# Refining a nanobody against a DUF448 domain-containing protein

How can a binder cover greasy side chains while also satisfying the polar groups between them? That is the problem posed by this site on a DUF448 domain-containing protein from Mollicutes. It combines a strand bearing Ile33 and Phe34, a loop around Ser36, and a helix where Leu75, Ala81 and Met82 mingle with the acidic Glu77 and Glu80. All structures and outcomes here are model predictions, untested by experiment.

Target sequence: MKHTPLRTCLITREKLPKNQLLRIVKTKDQGVIFDSTGKMNGRGAYIKNDIKVIKKAKQKKLLSKHFETDVHASLYETLEAMCHDA

Starting nanobody: QVQLVESGGGSVQAGGSLRLSCAASGTTLSDSLNGWFRQAPGKEREGVAALNPGRGSTYYADSVKGRFTVSLDNAKNTVYLQMNSLKPEDTALYYCAAVDPNAPGFYWGGPASYWGQGTQVTVSA

Here is the predicted structure of the unmutated complex.
């Protein structure tokens, strides 16, 4: 199958192709980090690759709530910098 | 081996401008997520501005938005921070940082990041 699998955006609840989403993973050793490959082992979450959605997640600390742990502010900064603005 | 060398720090009165430079070797900044952190005495290090040249995207801290601009000179492999309308609150040690955005997992400023030695910026009232 040549189609990109769909995943649900944590923030908007939209089901989107994985290539329109940024994956975040909670790891045992490095905490909550951006998964650039999409293939890292661990509990994952997806956020729409959209600057307004990322800023909402930062403002409301939604990754910390989802992963039930503190998330470094620089993770949200990373997501903003990896975001593809249209 | 990767080296990042900052320059351009100094003392300036409030309202003034400074331009920080970070020359890189051992890595190509156009292929990295790079930019600037700062740390004032007794405070946590904070991200100031970031540039992802491969995606054409930037990040700016709310406290500097509209006053600071990050940019890259590919030919010199150097990232700049243009700092305008400086305030005493901008006083800090400024660090250049870079990370490979193709590393499996990361956040910029995290363990996989490369850092410069820092350059001091002091803004007097």
């Amino acid at each position: 199958m040549k189609h990109t699998p769909l995943r649900t955006c944590l923030i908007t609840r939209e089901k989107l192709p994985k290539n329109q989403l940024l994956r975040i993973v909670k790891t045992k050793d490095q905490g909550v980090i951006f998964d650039s490959t999409g293939k890292m082992n661990g509990r994952g979450a997806y956020i729409k690759n959209d600057i307004k959605v990322i800023k909402k997640a930062k403002q409301k600390k939604l990754l910390s709530k989802h992963f039930e742990t503190d998330v470094h502010a620089s993770l949200y900064e990373t997501l903003e910098a990896m975001c593809h603005d249209a | 081996q990767v080296q990042l060398v900052e320059s351009g720090g100094g003392s300036v009165q409030a309202g003034g401008s400074l331009r920080l430079s970070c020359a890189a070797s051992g890595t190509t900044l156009s292929d990295s997520l790079n930019g600037w952190f700062r740390q004032a005495p007794g405070k946590e290090r904070e991200g100031v501005a970031a540039l992802n040249p491969g995606r054409g995207s930037t990040y700016y801290a709310d406290s500097v938005k509209g006053r600071f601009t990050v940019s890259l000179d590919n030919a010199k492999n150097t990232v700049y921070l243009q700092m305008n309308s400086l305030k005493p609150e901008d006083t800090a040690l400024y660090y250049c940082a870079a990370v490979d955005p193709n590393a499996p997992g990361f956040y910029w400023g995290g363990p996989a990041s490369y850092w410069g030695q820092g350059t001091q910026v002091t803004v007097s009232a």

Residues are numbered sequentially along each chain, not by an antibody scheme. The nanobody initially meets the site mainly through its CDR2 and CDR3 loops. Each candidate adds one mutation to the running best and is compared with it.

1. Phe106→Glu, in CDR3, makes the predicted interaction weaker than that of the starting design. Phenylalanine rests against target Phe34 and Thr78, while its backbone hydrogen-bonds to that of Phe34. With glutamate, no reliable binding pose emerges. A carboxylate is costly to strip of water and probably substitutes poorly for a ring here.

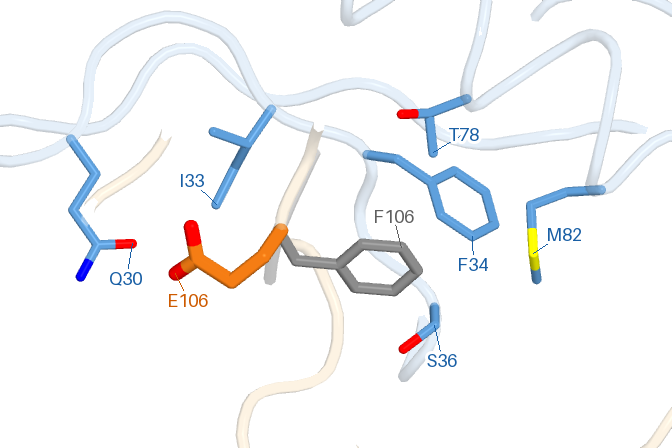
Phe106→Glu near target Phe34, Thr78 and Met82, with the old side chain gray, the new one orange and target residues blue. Each close-up shows one of several predicted models, with close polar atoms joined by dashes; a bond that most other predictions lack is treated as absent in the text.

2. Carrying Thr58→Asn in CDR2, the binder is expected to attach much less firmly. Threonine only grazes target Glu80, yet the asparagine variant cannot be placed with confidence. So faint a contact does not explain the loss; the branched threonine may help support the nanobody's local fold.

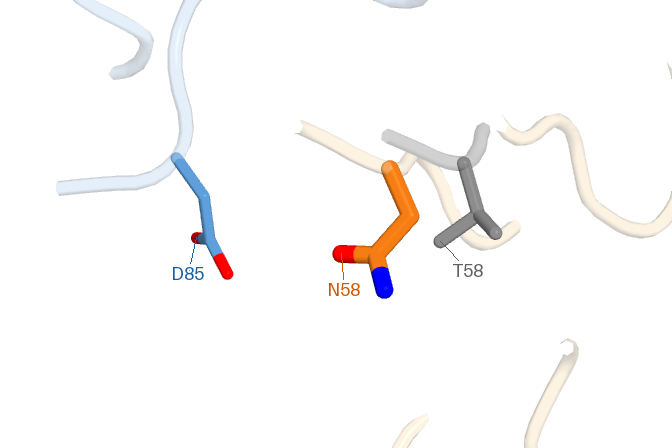
Thr58→Asn, shown with target Asp85.

3. In predicted binding, Ala112→Asp in CDR3 makes the binder superior to the running best. Neither residue touches the target steadily. Elsewhere, binder Leu33 reaches target Met82, Tyr59 reaches target Ile51, and the Gly47 backbone hydrogen-bonds to target Glu77. Binder Asn52 and Ser57 lose their hydrogen bonds to the target's Ala81 backbone, and Arg55 leaves target Met82. This suggests an indirect adjustment of the fit. Asp112 is carried forward.

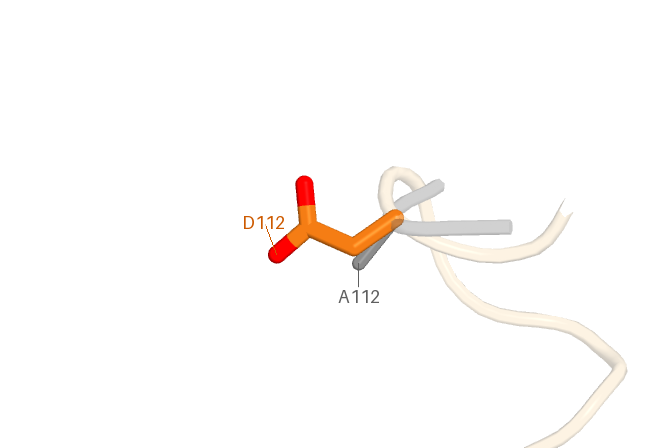
Ala112→Asp, with no target residue close enough to draw.

4. Binding with Tyr107→Arg in CDR3 is likely far worse than that of the running best. The tyrosine lies against target Ile33, His72, Leu75 and Thr78, whereas arginine yields no dependable pose. A broad ring probably covers this largely nonpolar patch better than a flexible, charged chain can.

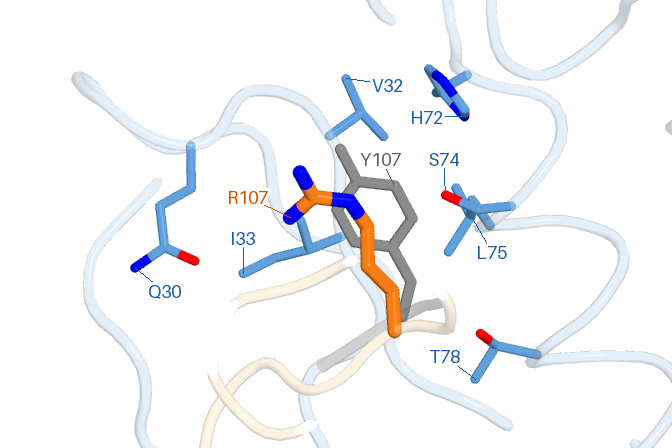
Tyr107→Arg among target Ile33, His72, Leu75 and Thr78.

5. Relative to the running best, Trp108→Arg in CDR3 makes the modelled interaction much weaker. Tryptophan spreads over Glu77, Thr78 and Ala81 of the target helix, and its backbone hydrogen-bonds to Thr78. Arginine could in principle pair with Glu77, but no convincing complex forms. The indole's broad surface seems to matter more than an opposite charge.

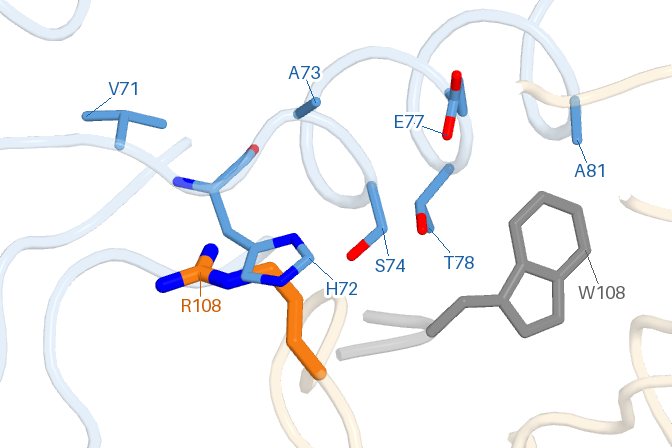
Trp108→Arg laid onto the earlier design's pose, beside target Glu77, Thr78 and Ala81.

6. With Ser113→Ala in CDR3, the binder is predicted to attach more firmly. Position 113 has no lasting target contact before or after. Binder Tyr107 exchanges target His72 for Ser74, and Trp108 gains a hydrogen bond to the backbone of target Glu77. Removing the hydroxyl may let the loop settle differently, though the contacts do not establish a cause. Ala113 joins Asp112 in the running best.

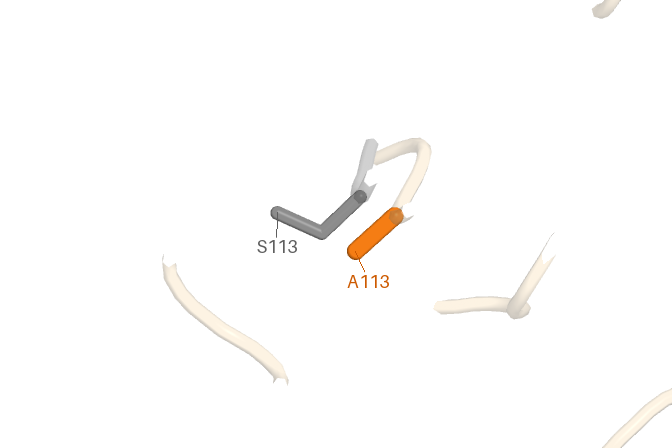
Ser113→Ala, with no target residue near enough to show.

7. Ala103→Leu in CDR3 presumably leaves the binder on par with the running best in predicted affinity. Both residues hydrogen-bond to target Ser36 through their backbone, and the larger side chain finds no new partner. Binder Trp108 loses its bond to the target's Glu77 backbone and its contact with Ala81, at no evident net cost. Alanine stays.

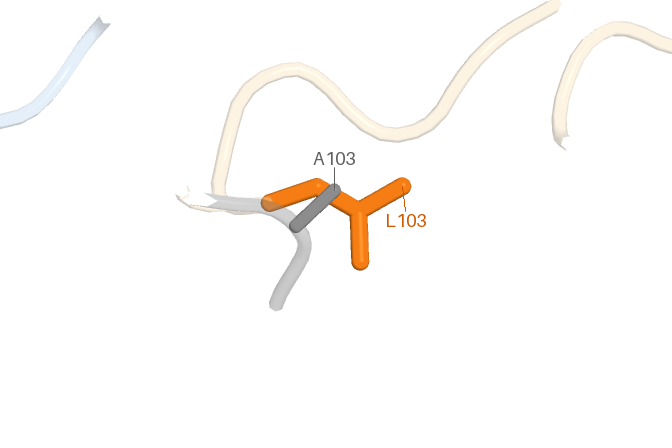
Ala103→Leu, with no target residue within drawing range.

8. Predicted binding for Pro104→Ala in CDR3 falls below that of the running best. The backbone hydrogen bonds to target Ser36 survive, and binder Gly109 even adds one to target Ser74, so the contacts do not account for the decline. Proline restricts backbone rotation and may hold the loop ready to bind.

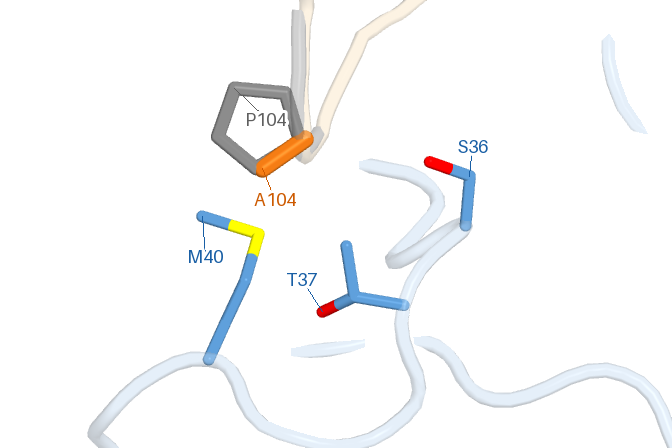
Pro104→Ala beside target Ser36, Thr37 and Met40.

9. Gly105→Arg in CDR3 makes the computed interaction much weaker than that of the running best. Glycine brushes target Ile33, Phe34, Asp35, Ser36 and Met40; with arginine, the model finds no trustworthy arrangement. The loop passes so close to the target that there is probably no room for a long side chain, even with acidic Asp35 nearby.

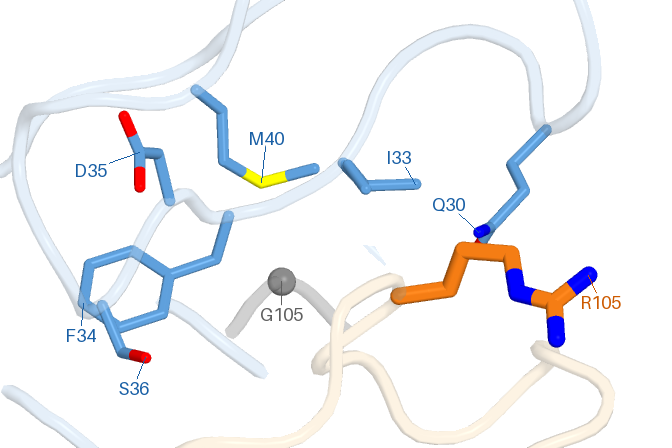
Gly105→Arg laid onto the earlier design's pose, near target Ile33, Phe34, Asp35, Ser36 and Met40.

10. Carrying Phe106→Thr, the binder should attach far less firmly, according to the model. The CDR3 phenylalanine now touches target Met82 as well as Phe34 and Thr78, and keeps its backbone pairing with Phe34. Threonine, like glutamate, leaves the pose uncertain. Since a neutral replacement also fares poorly, the loss of a large hydrophobic ring is the likely common cause.

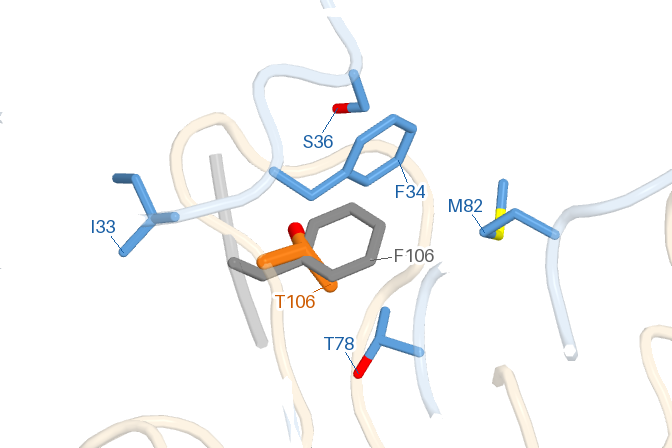
Phe106→Thr near target Phe34, Thr78 and Met82.

11. In terms of predicted binding, Trp108→Phe makes the binder greatly inferior to the running best. This CDR3 tryptophan covers target Glu77, Thr78 and Ala81, donates a hydrogen bond to the Glu77 backbone, and bonds to Thr78 through its own backbone. Phenylalanine produces no credible pose. It is aromatic, but smaller and without the indole NH, and either difference could matter.

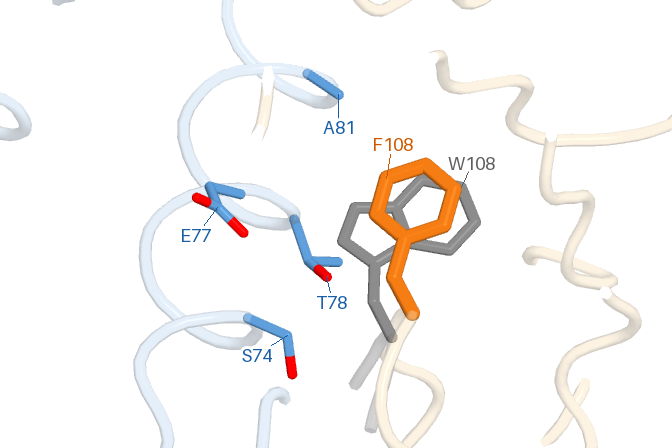
Trp108→Phe next to target Ser74, Glu77, Thr78 and Ala81.

12. Binding with Arg55→Tyr in CDR2 is likely better than that of the running best. By now the arginine only skims target His84, whereas tyrosine settles against it, plausibly because a flat ring suits the imidazole. Binder Ser57 also reaches His84, and the Gly109 backbone bonds to target Ser74, while Trp108 loses its bond to the target's Glu77 backbone. Tyr55 is kept, alongside Asp112 and Ala113.

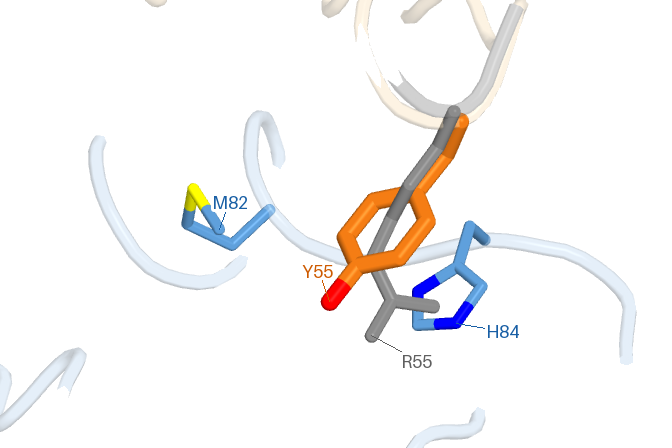
Arg55→Tyr beside target Met82 and His84.

13. Relative to this new running best, Trp108→Phe makes the predicted interaction much weaker. The tryptophan still covers target Glu77, Thr78 and Ala81, with its backbone bonded to Thr78, and phenylalanine again gives no reliable pose. Here there is no hydrogen bond to Glu77 to lose, which points to the size and shape of the indole as the important features.

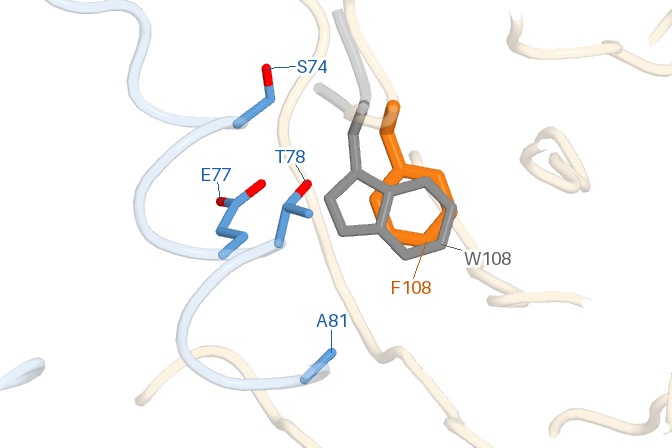
Trp108→Phe with target Ser74, Glu77, Thr78 and Ala81.

14. With Tyr55→Val in CDR2, the binder is expected to attach less firmly. Valine still touches target His84, and binder Trp108 regains its bond to the backbone of target Glu77. Merely touching the histidine seems insufficient: a short, branched side chain offers it less surface than a ring does.

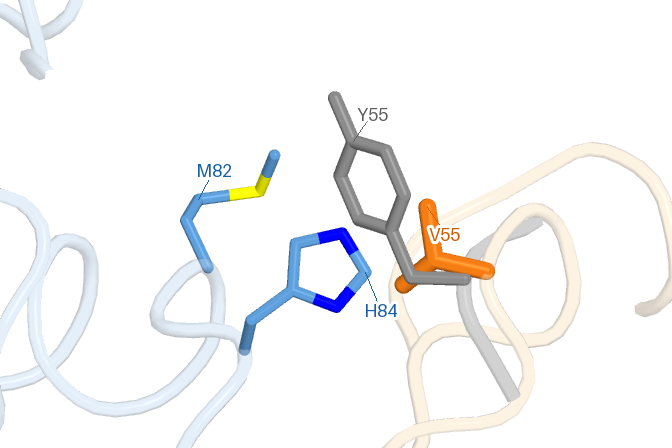
Tyr55→Val near target Met82 and His84.

15. Tyr55→Phe presumably puts the binder level with the running best in modelled affinity. Phenylalanine keeps the CDR2 contact with target His84, and the bond from binder Trp108 to the target's Glu77 backbone reappears. Taken with the arginine and valine results, this suggests that the ring does the work and the hydroxyl is dispensable. Tyr55 remains.

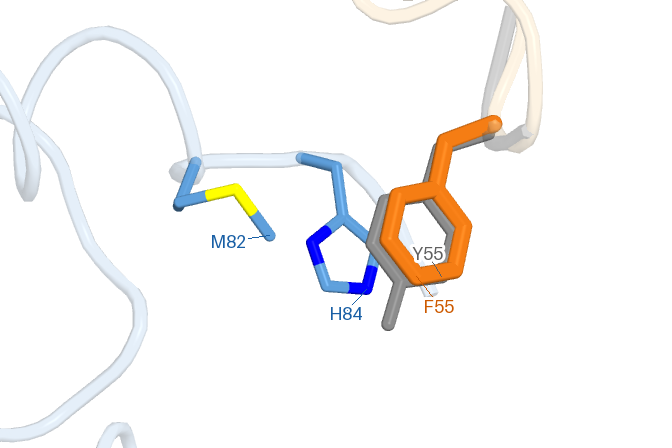
Tyr55→Phe alongside target Met82 and His84.

16. Predicted binding for Tyr59→Pro in CDR2 is far worse than that of the running best. Tyrosine lies against target Ile51 and Glu80 and hydrogen-bonds to Glu80; proline touches Ala81 instead. Binder Tyr55 gains target Met82, and Ser57 trades target His84 for a bond to the Cys83 backbone. These shifts apparently cannot replace the ring and hydroxyl, and proline may also distort the binder's strand.

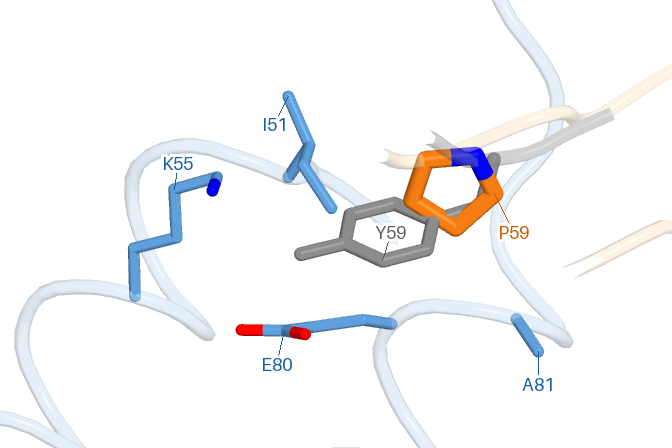
Tyr59→Pro near target Ile51, Lys55, Glu80 and Ala81.

17. Pro104→Leu in CDR3 makes the computed interaction much weaker than that of the running best. Leucine retains proline's backbone bonds to target Ser36 and its present contact with Met40, then adds side-chain contact and a backbone bond with Thr37. Binder Tyr59 gains target Ala81, while Tyr107 loses target Ser74. Extra contacts need not help, particularly if the loop gives up proline's rigidity to make them.

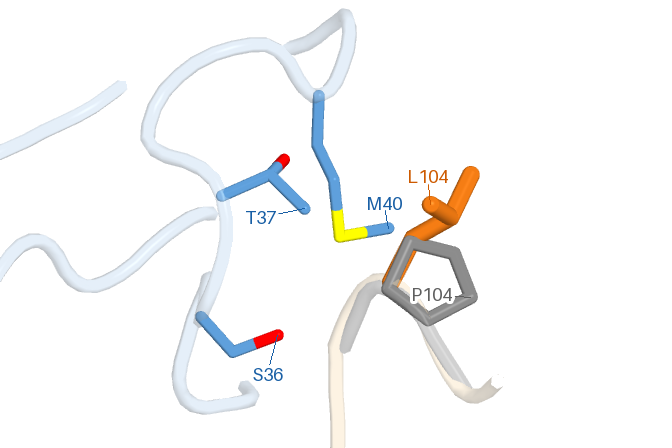
Pro104→Leu beside target Ser36, Thr37 and Met40.

18. Carrying Pro104→Val, the binder is predicted to attach far less firmly. Valine also preserves the backbone bonds to target Ser36 and the contact with Met40, and additionally touches Thr37. Alanine, leucine and valine all keep the Ser36 bonds yet fall short, which suggests that proline's contribution is the shape it imposes on CDR3.

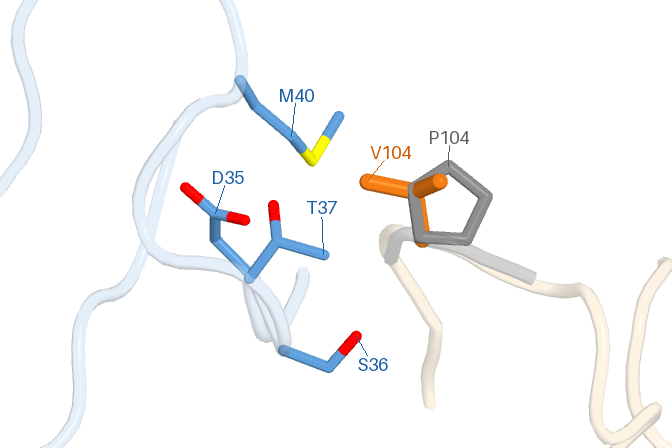
Pro104→Val near target Asp35, Ser36, Thr37 and Met40.

19. In predicted binding, Gly109→Ser in CDR3 leaves the binder greatly inferior to the running best. Glycine hydrogen-bonds through its backbone to target Ser74, while the serine variant has no well-defined pose. Even a small side chain may crowd this spot or disfavor a backbone bend that glycine adopts easily.

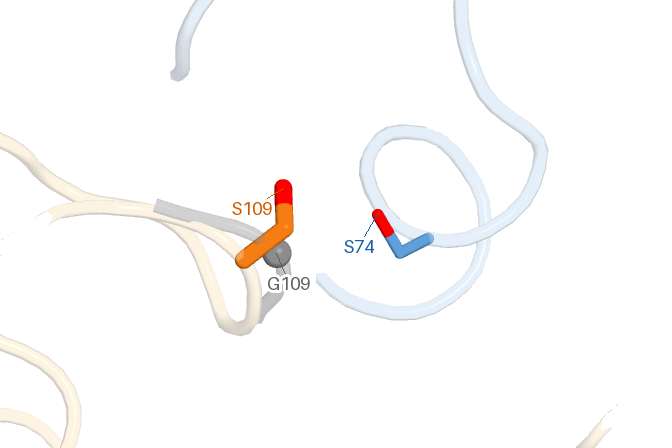
Gly109→Ser laid onto the earlier design's pose, next to target Ser74.

The best design overall is candidate 12, which carries Arg55→Tyr, Ala112→Asp and Ser113→Ala. It is predicted to bind far better than the starting nanobody, and its interface is modelled with confidence.

Final sequence: QVQLVESGGGSVQAGGSLRLSCAASGTTLSDSLNGWFRQAPGKEREGVAALNPGYGSTYYADSVKGRFTVSLDNAKNTVYLQMNSLKPEDTALYYCAAVDPNAPGFYWGGPDAYWGQGTQVTVSA

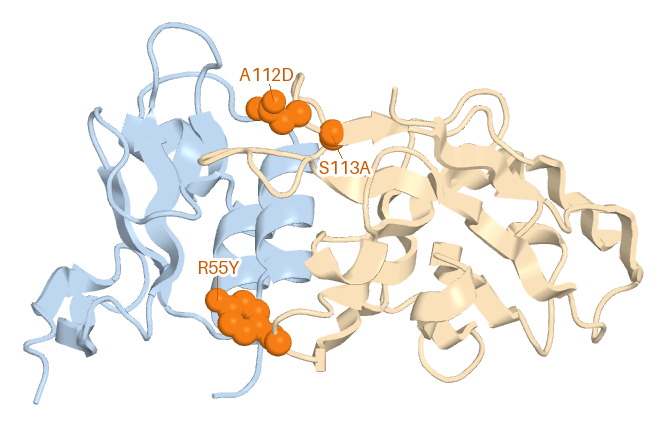
The final complex, with the target pale blue, the binder pale orange and the side chains that differ from the start as orange spheres.

The predictions favor a binder whose CDR3 presents a run of aromatic side chains: Phe106 against target Phe34, Thr78 and Met82; Tyr107 against target Ile33, Ser74 and Leu75; and Trp108 across target Glu77, Thr78 and Ala81. Around them, they favor proline at 104 and glycine at 105 and 109, which probably shape the loop for its backbone hydrogen bonds to target Phe34, Ser36 and Ser74. Binder position 103 accepts alanine or leucine.

In CDR2, the predictions favor tyrosine or phenylalanine at 55 to meet target His84, threonine at 58, and tyrosine at 59 to bridge target Ile51 and Glu80. Binder Asp112 and Ala113 are favored too, apparently through indirect effects. The changes to avoid, on this computed evidence, are charged or smaller replacements for the aromatic residues, side chains on the two glycines, and trading Pro104 for extra hydrophobic contact.